# Side-chain replacements in a minibinder against a bacterial DUF3991 domain-containing protein

The surface that the binder covered on its target, a bacterial DUF3991 domain-containing protein, comprised several strands and their neighbouring loops and helices. It mixed nonpolar side chains with histidines, amides and arginines. No laboratory measurement was made; every structure and outcome was computed.

Target sequence: MEIAKETDLPDLLESLGYQVRRVGSYHTTKEMDSLRIKNRRTWFRYSEGVGGDAITFLQRFCGKSFPEAVEYLLDYHGWARDSPAPQKSVPSKGQDRQKDEPPPPFALPLPNTDQRRVFAYLQKRGIAPQVIRGFIQAGLLYEDAEHHNCVFVGRNRSGTPVFASKRGTYDRSGPGFKGDVTGSDKNTAFRLPCRPELNAVLVFEAPIDLMSYCTLHRQVTSNAVALCGLHEGALDTYLRENPQLRHIVLCLDADEPGQSAVERLRAKYEAAGYMVQSRTPPCGKDWNEYLQQRGPIRERGDLRQTVTR

Starting minibinder, 66 residues: RSRFEGLSRKELLDLASFLFAFYQDPDDDDGIDFVEMDDRSLIRFISERFSDRQVDEYFRRNRRRR

Modelled complex:
């Protein structure tokens, strides 16, 4: 509840990929021009007659349940439970000067000695074992020791970890924890190392969507980035680092925020001279839902008549 | 046909990368990594899997960037 009152809506919306603009004493977005943000804390959309706070914004426009929205905001604020100790936090700092202290440097969570929970969790989500193993072996995925989260590692051009997104494996009910490690470079996010022979890049919202796509494909023959949100900063960085990339395939979620981002990003990158296509999962709200609905497909090489020999 | 004549290996991979990214159906993927194919095999593979219109789109768009 109170986390919504602590959330700056213009900043949150920019982090979600909206182009926030001022209109008089309010803020709005280019994507939803009937949206008005008041006092940086509440929003109203007069075309629909609804309004609320950061939690309700995430529920209505980002497809999150109430617990998911709260968890997202905890993580957004750096209040997530990946830190070993404190309840919140901000290590015992009620002081005025904490705003002036440099943020803690980025550091990966300590790895677990094995990957059993992450492997089981991703297999339950329908990800093929060889894909899971490949991502682990490439240093893009591991299990953290403290909370047994999936840790999806974003590496810069040099291979140095600069980003990490965590996903909880505790599946008691509903979606688990997710959030970024504090100090993550959101302009790198999660990506595959660039294959210089390939001139295209697929763009996903989340690492699990990218892995789901790799499971649906036996061989990924394109480069790929997962934005870990809808902000294109990571795509901009990847394109700048790899000027041979000229073709973009937007593989964002089928929900309204994902498809709104498709329209915005298509316009941006076509104006910049890229060829852009979108590719939505044929059913389900994301590529992982689609994968789970199609999970046994690869075993059905039903006309592979090897038995007739 | 001779539309592939004179393409370097790099240019041929560039064409294949476009076609696979834009036109390959993920549900029909048979696990082929075209980067591993030699030029002759790759040309044959492209000719069998993609239409002349799709190939023409590549050449039309690449001329525009000159």
């Amino acid at each position: 509840m109170e986390i919504a009152k602590e959330t700056d809506l213009p900043d949150l919306l920019e982090s979600l990929g909206y182009q926030v603009r001022r209109v008089g004493s309010y803020h709005t977005t280019k994507e939803m021009d009937s949206l008005r943000i008041k006092n940086r804390r509440t929003w109203f959309r007069y075309s629909e007659g609804v309004g609320g706070d950061a939690i309700t914004f995430l529920q209505r426009f980002c497809g999150k349940s109430f617990p998911e929205a709260v968890e997202y905001l905890l993580d957004y604020h750096g209040w997530a439970r990946d830190s070993p100790a404190p309840q919140k936090s901000v290590p015992s700092k009620g002081q005025d000067r904490q705003k002036d202290e440099p943020p803690p440097p980025f550091a990966l969570p300590l790895p677990n000695t094995d990957q059993r929970r992450v492997f089981a969790y991703l297999q339950k989500r329908g990800i093929a074992p060889q894909v899971i193993r490949g991502f682990i072996q490439a240093g893009l995925l591991y299990e953290d020791a403290e909370h047994h989260n999936c840790v999806f590692v974003g590496r810069n051009r040099s291979g140095t970890p600069v980003f990490a997104s965590k996903r909880g494996t505790y599946d008691r009910s509903g979606p688990g924890f997710k959030g970024d490690v504090t100090g993550s470079d959101k302009n790198t996010a999660f990506r595959l190392p660039c294959r210089p022979e390939l001139n295209a890049v697929l763009v996903f919202e989340a690492p699990i969507d990218l892995m789901s796509y790799c499971t649906l494909h036996r061989q990924v023959t394109s480069n790929a980035v997962a934005l870990c949100g809808l902000h294109e900063g990571a795509l901009d960085t990847y394109l700048r680092e790899n000027p041979q990339l000229r073709h973009i395939v937007l593989c964002l979620d089928a929900d309204e925020p994902g498809q709104s981002a498709v329209e915005r990003l298509r316009a941006k990158y076509e104006a910049a001279g890229y060829m852009v296509q979108s590719r939505t999962p044929p059913c389900g709200k994301d590529w992982n839902e689609y994968l789970q609905q199609r999970g046994p497909i690869r075993e059905r090489g039903d006309l592979r008549q090897t038995v007739t020999r | 046909r001779s539309r592939f004549e004179g393409l370097s290996r790099k240019e041929l991979l560039d064409l294949a990368s476009f076609l696979f990214a834009f036109y390959q159906d993920p549900d029909d993927d048979d696990g082929i990594d075209f980067v591993e194919m030699d030029d002759r095999s790759l040309i044959r593979f492209i000719s069998e899997r993609f239409s002349d219109r799709q190939v023409d789109e590549y050449f039309r768009r690449n001329r525009r960037r000159r």

In the starting complex, the binder's first helix ran from target Glu197 and Asn199 to the strands bearing His247, Val249, Met275 and Arg279. The following binder loop reached target His217, Thr221 and Arg294, and the third helix met target Met275. Each mutant was made from, and compared with, the best design then available, termed the template.

## Ala21 to Gly and Val35 to Ala

Predicted binding for the mutant combining Ala21 to Gly and Val35 to Ala seemed far weaker than for the template. Binder Ala21 had hydrogen-bonded through its backbone to target Arg279, and Val35, in the loop, had rested against target Glu197. The mutant could not be placed reliably. Glycine may have loosened the first helix, and alanine offered less surface, but the effects were not separated.

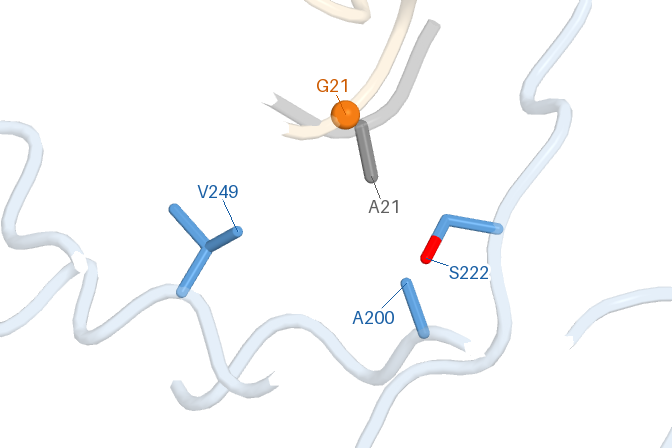
Ala21 to Gly, overlaid on the template pose near target Ala200, Ser222 and Val249, with the old side chain gray, the new one orange and target residues blue. Each close-up shows one of several predicted models, with close polar atoms joined by dashes; the discussion ignores those that don't recur across predictions.

## Leu13 to Gln and Phe22 to Leu

With Leu13 to Gln and Phe22 to Leu, modelled binding went down sharply. In the first helix, binder Leu13 had touched target Glu197, while Phe22 had lain across target His247, Val249, Met275 and Gln277. No dependable pose emerged. Both replacements reduced nonpolar surface, and either could have contributed.

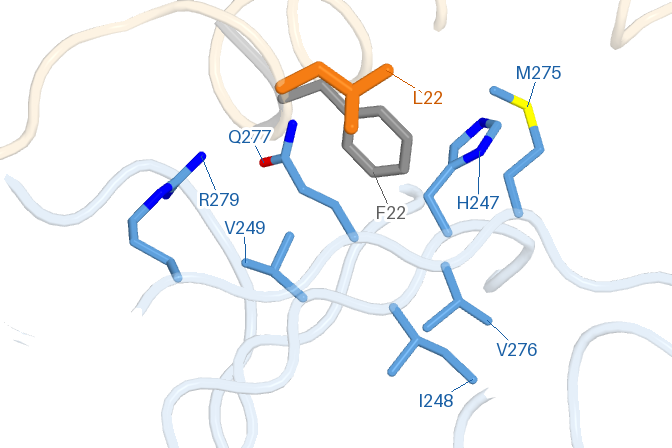
Phe22 to Leu, overlaid on the template pose near target His247, Val249, Met275 and Gln277.

## Leu13 to Tyr

After Leu13 to Tyr, computed binding moved far downward relative to the template. Leucine had adjoined target Glu197, whereas the mutant had no well-defined position on the target. The larger ring may have fitted poorly beside this target loop, although no new contacts were available to confirm that.

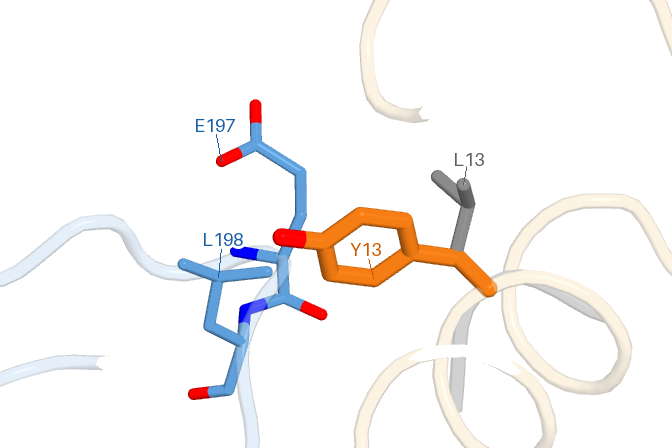
Leu13 to Tyr, overlaid on the template pose near target Glu197 and Leu198.

## Phe22 to Gln and Asp27 to Thr

The net result of Phe22 to Gln with Asp27 to Thr was much poorer predicted binding. Binder Phe22 had covered the target strands, and Asp27, in the loop, had formed a hydrogen bond to target Tyr290 and a salt bridge with Arg294. The mutant's placement was uncertain. A ring and a negative charge were removed together, so neither could be singled out.

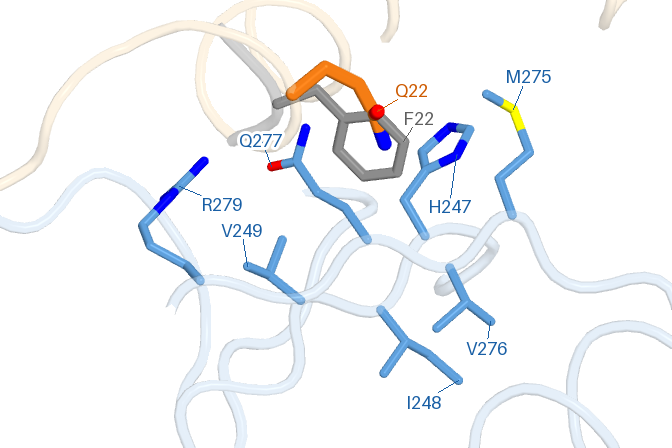
Phe22 to Gln, overlaid on the template pose near target His247, Val249, Met275 and Gln277.

## Asp25 to Pro

For the Asp25 to Pro mutant, predicted binding strength grew greatly. The aspartate had made no consistent target contact, and proline only grazed target His217, but the binder shifted. Binder Gln24 gained packing against target Arg279, as did Asp27 against target Arg294, and Asp28 formed a main-chain hydrogen bond with target Leu216. Binder Phe18 and Phe22 lost contact with target His247 and Val249, respectively. Proline restricts backbone rotation and plausibly held the loop in a shape that served its neighbours. This mutant became the template.

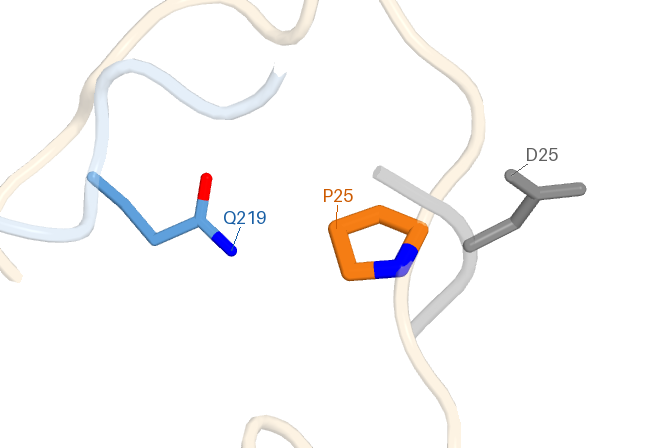
Asp25 to Pro, shown with target Gln219.

## Ser17 to Asp

Modelled binding for Ser17 to Asp appeared far below that of the template. From the first helix, serine had contacted target Leu198 and hydrogen-bonded to both the backbone and side chain of Asn199. No trustworthy complex was obtained with aspartate. A larger, charged group lacking serine's hydrogen-bond donor probably suited this close approach poorly.

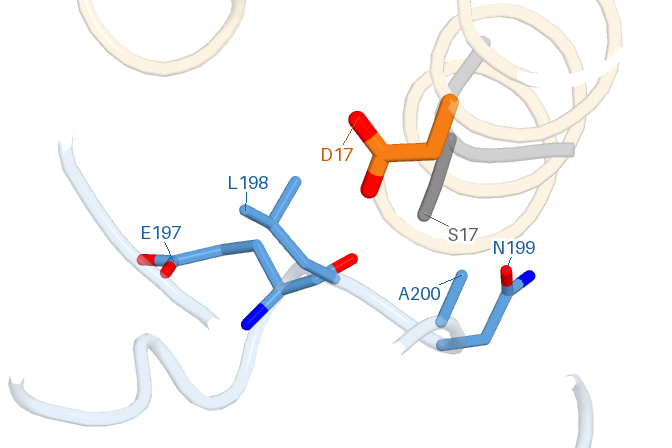
Ser17 to Asp, overlaid on the template pose near target Leu198, Asn199 and Ala200.

## Gln24 to Arg

With Gln24 to Arg, predicted binding went down. This loop glutamine had packed against and hydrogen-bonded to target Tyr213, His217 and Arg279, whereas arginine bonded to target Thr221 instead. The binder moved, losing the salt bridge from Asp27 to target Arg294 and the main-chain bond from Asp28 to target Leu216. In this template, the longer side chain apparently disturbed the loop's polar network.

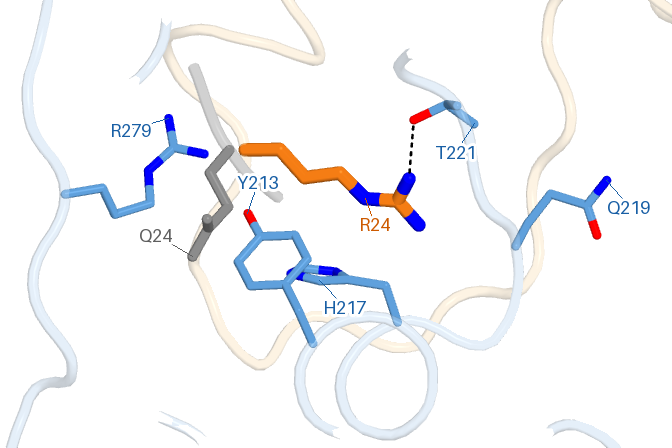
Gln24 to Arg, shown with target Tyr213, His217, Thr221 and Arg279.

## Asn62 to Leu

Following Asn62 to Leu, computed binding moved upward from that of the template. Asparagine, in the third helix, had lacked a stable target partner; leucine settled against target Met275, a suitable nonpolar match. As the pose adjusted, binder Asp14 gained hydrogen bonds to target His247 and gave up its salt bridge with Arg246, while binder Leu13 left target Glu197. The gain may have reflected both the new packing and this rearrangement. Leu62 was carried forward with Pro25.

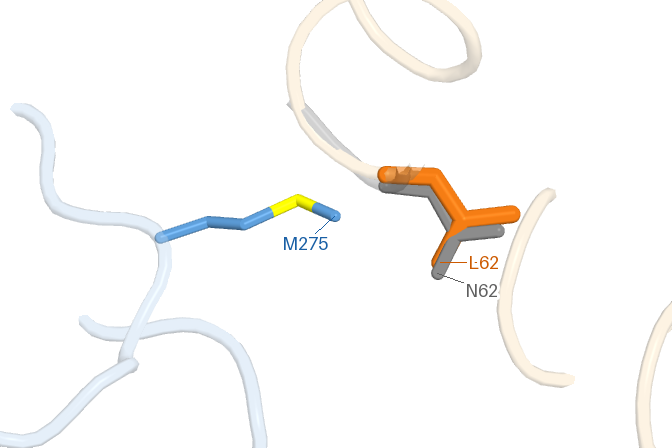
Asn62 to Leu beside target Met275, with the previous binder overlaid on the new pose.

## Phe22 to Ala

On balance, Phe22 to Ala gave poorer predicted binding. The ring had spanned target Val249, Met275, Val276 and Gln277, but alanine only skimmed His247, Gln277 and Arg279. The binder shifted, and its Asp14 lost target His247 while Ser17 gained hydrogen bonds to target Asn199 and Ala200. These bonds seemingly did not compensate for leaving the strands less covered.

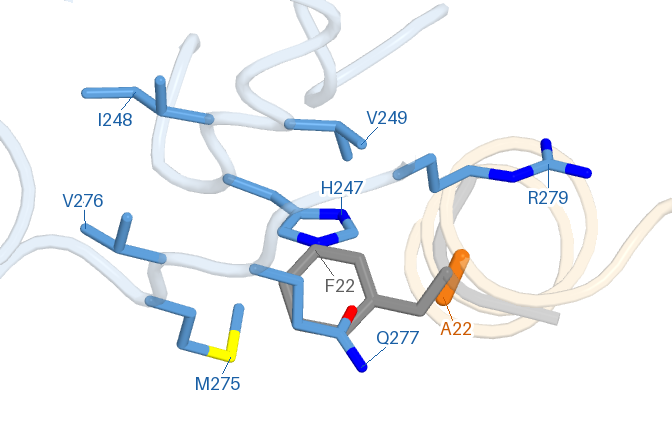
Phe22 to Ala, shown with target His247, Val249, Met275 and Gln277.

## Gln24 to Arg on the Leu62 template

When Gln24 to Arg was made on the newer template, predicted binding strength persisted at about the same level. Here glutamine had only leaned on target His217. Arginine kept that contact and added hydrogen bonds involving target His217, Gln219, Thr221 and Arg279, without net benefit. The contrast with the earlier mutant suggested that glutamine now had less of a network to lose. The replacement was not retained.

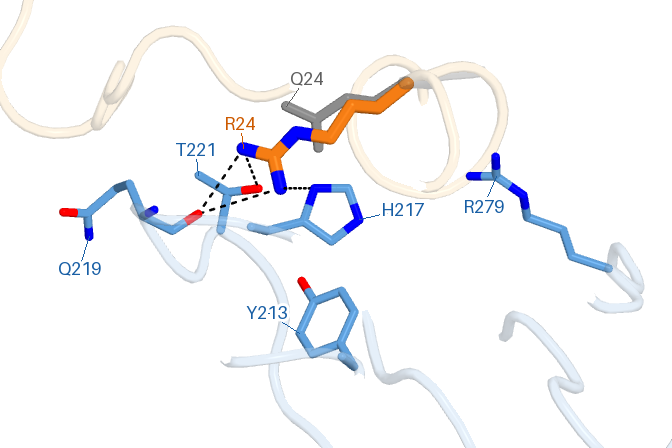
Gln24 to Arg, shown with target His217, Gln219, Thr221 and Arg279.

## Arg61 to Asn

Computed binding for Arg61 to Asn seemed much weaker than for the template. Arginine, in the third helix, had lain against target Met275 and hydrogen-bonded to the backbone of Val276. Asparagine kept only the Met275 contact, presumably being too short to reach that backbone. The pose also changed, separating binder Asp14 from target His247 and returning binder Leu13 to target Glu197.

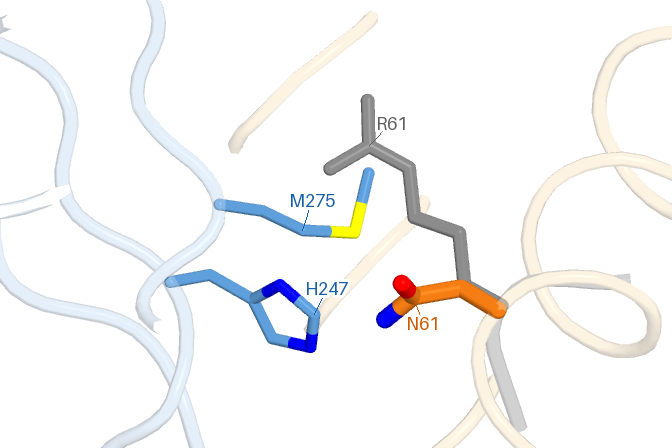
Arg61 to Asn near target His247 and Met275, with the previous binder overlaid on the new pose.

## Phe20 to Tyr

With Phe20 to Tyr, modelled binding fell steeply. Both rings, at this position in the first helix, rested on target Thr221, so the contacts did not explain the result. One possibility was a cost for partly burying the added hydroxyl without a hydrogen-bond partner.

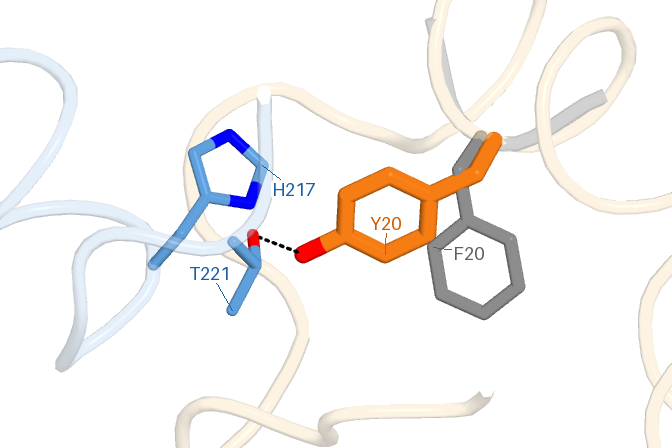
Phe20 to Tyr near target His217 and Thr221, with the previous binder overlaid on the new pose.

## Asp14 to Trp and Pro26 to Phe

After Asp14 to Trp and Pro26 to Phe, predicted binding moved far below that of the template. Binder Asp14 had hydrogen-bonded to target Asn199 and His247; tryptophan lost His247 and contacted target Pro196, Asn199 and Gln244. In the loop, Phe26 kept proline's packing against target Pro282 and Trp287 and extended it to Tyr213, His217 and Arg279, but lost the backbone bond to His217. The binder shifted, and its Asp27 no longer packed against target Arg294. Added bulk at either position may have displaced better interactions.

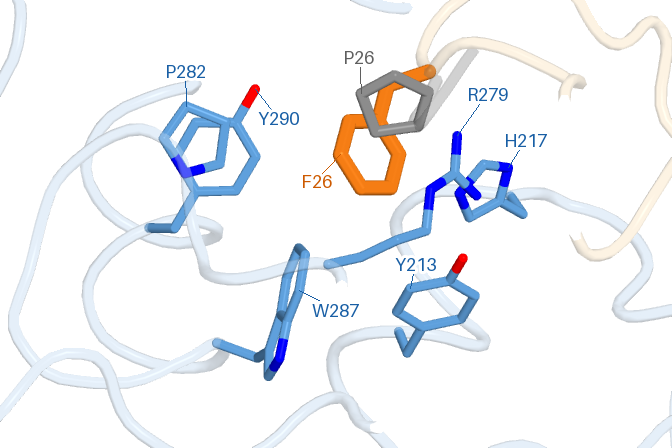
Pro26 to Phe, shown with target Tyr213, His217, Arg279, Pro282 and Trp287.

## Gly31 to Pro and Ile46 to Leu

The overall result of Gly31 to Pro with Ile46 to Leu was improved predicted binding. Glycine and proline both merely brushed target Arg218 and Gln219, and neither residue at position 46, in the second helix, engaged the target consistently. Elsewhere, binder Asp27 gained contact with target Leu216, and Asp28 gained main-chain hydrogen bonds with target Leu216 and Arg218. A stiffer loop, altered internal packing, or both could have been responsible. Both replacements entered the template.

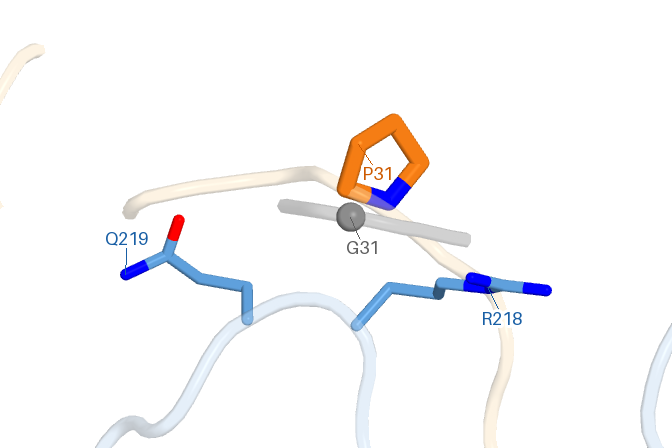
Gly31 to Pro, shown with target Arg218 and Gln219.

## Phe34 to Arg

For the Phe34 to Arg mutant, expected binding strength shrank greatly. This loop phenylalanine had covered target Leu198 and Thr221, and the arginine mutant adopted no convincing pose. A charged group was probably a poor substitute for a ring against this largely nonpolar patch.

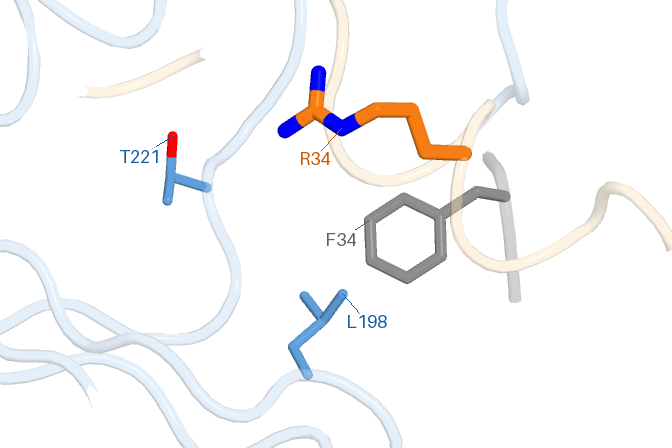
Phe34 to Arg, shown with target Leu198 and Thr221.

## Asp28 to Gly

Predicted binding for Asp28 to Gly appeared far lower than for the template. Aspartate had paired its backbone with that of target Leu216 and Arg218, whereas glycine held no lasting contact. Binder Pro26 also lost its bond to target His217 and its packing against Pro282. Because glycine can make the same main-chain bonds, the loss pointed to greater loop flexibility as a likely cause.

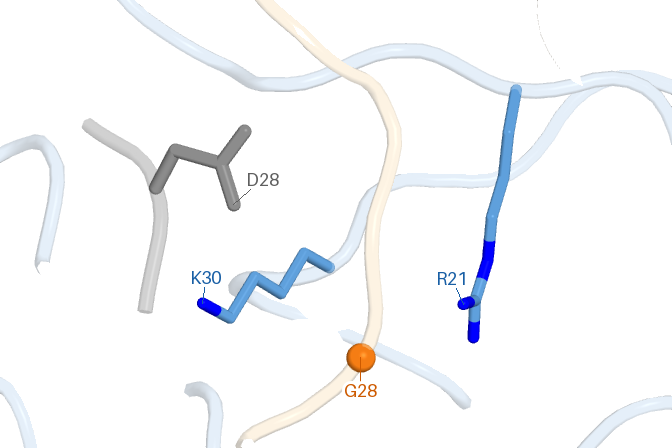
Asp28 to Gly with target Arg21 and Lys30, with the previous binder overlaid on the new pose.

## The final design and the preferences of the target

The best design carried Asp25 to Pro, Gly31 to Pro, Ile46 to Leu and Asn62 to Leu. It was predicted to bind far better than the starting design, and its interface was modelled with confidence.

Final sequence: RSRFEGLSRKELLDLASFLFAFYQPPDDDDPIDFVEMDDRSLIRFLSERFSDRQVDEYFRRLRRRR

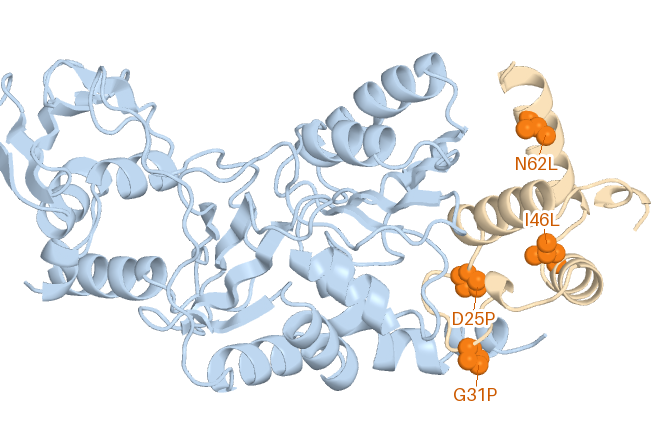
The whole final complex, with the target pale blue, the binder pale orange and side chains differing from the start as orange spheres.

The predictions favored nonpolar cover around target Met275, supplied by binder Phe18, Phe22, Tyr58 and Leu62, with the long Arg61 reaching the backbone of target Val276. They also favored phenylalanine at binder positions 20 and 34 against target Thr221, and the small hydrogen-bond donor Ser17 beside target Asn199. Binder Asp14 bonded to target Asn199 and His247, and binder Asp27 and Asp33 paired with target Arg294 and Arg195, although none of these aspartates was tested alone.

In the loop, the predictions favored designs with proline at positions 25 and 31, the latter tested only alongside Leu46, and with Asp28 bonded to the target backbone. Every retained replacement lay where target contact had been slight or absent. The changes to avoid, by these predictions, were glycine at binder position 28, aspartate at 17, arginine at 34, tyrosine at 13 or 20, and shorter side chains at 22 or 61.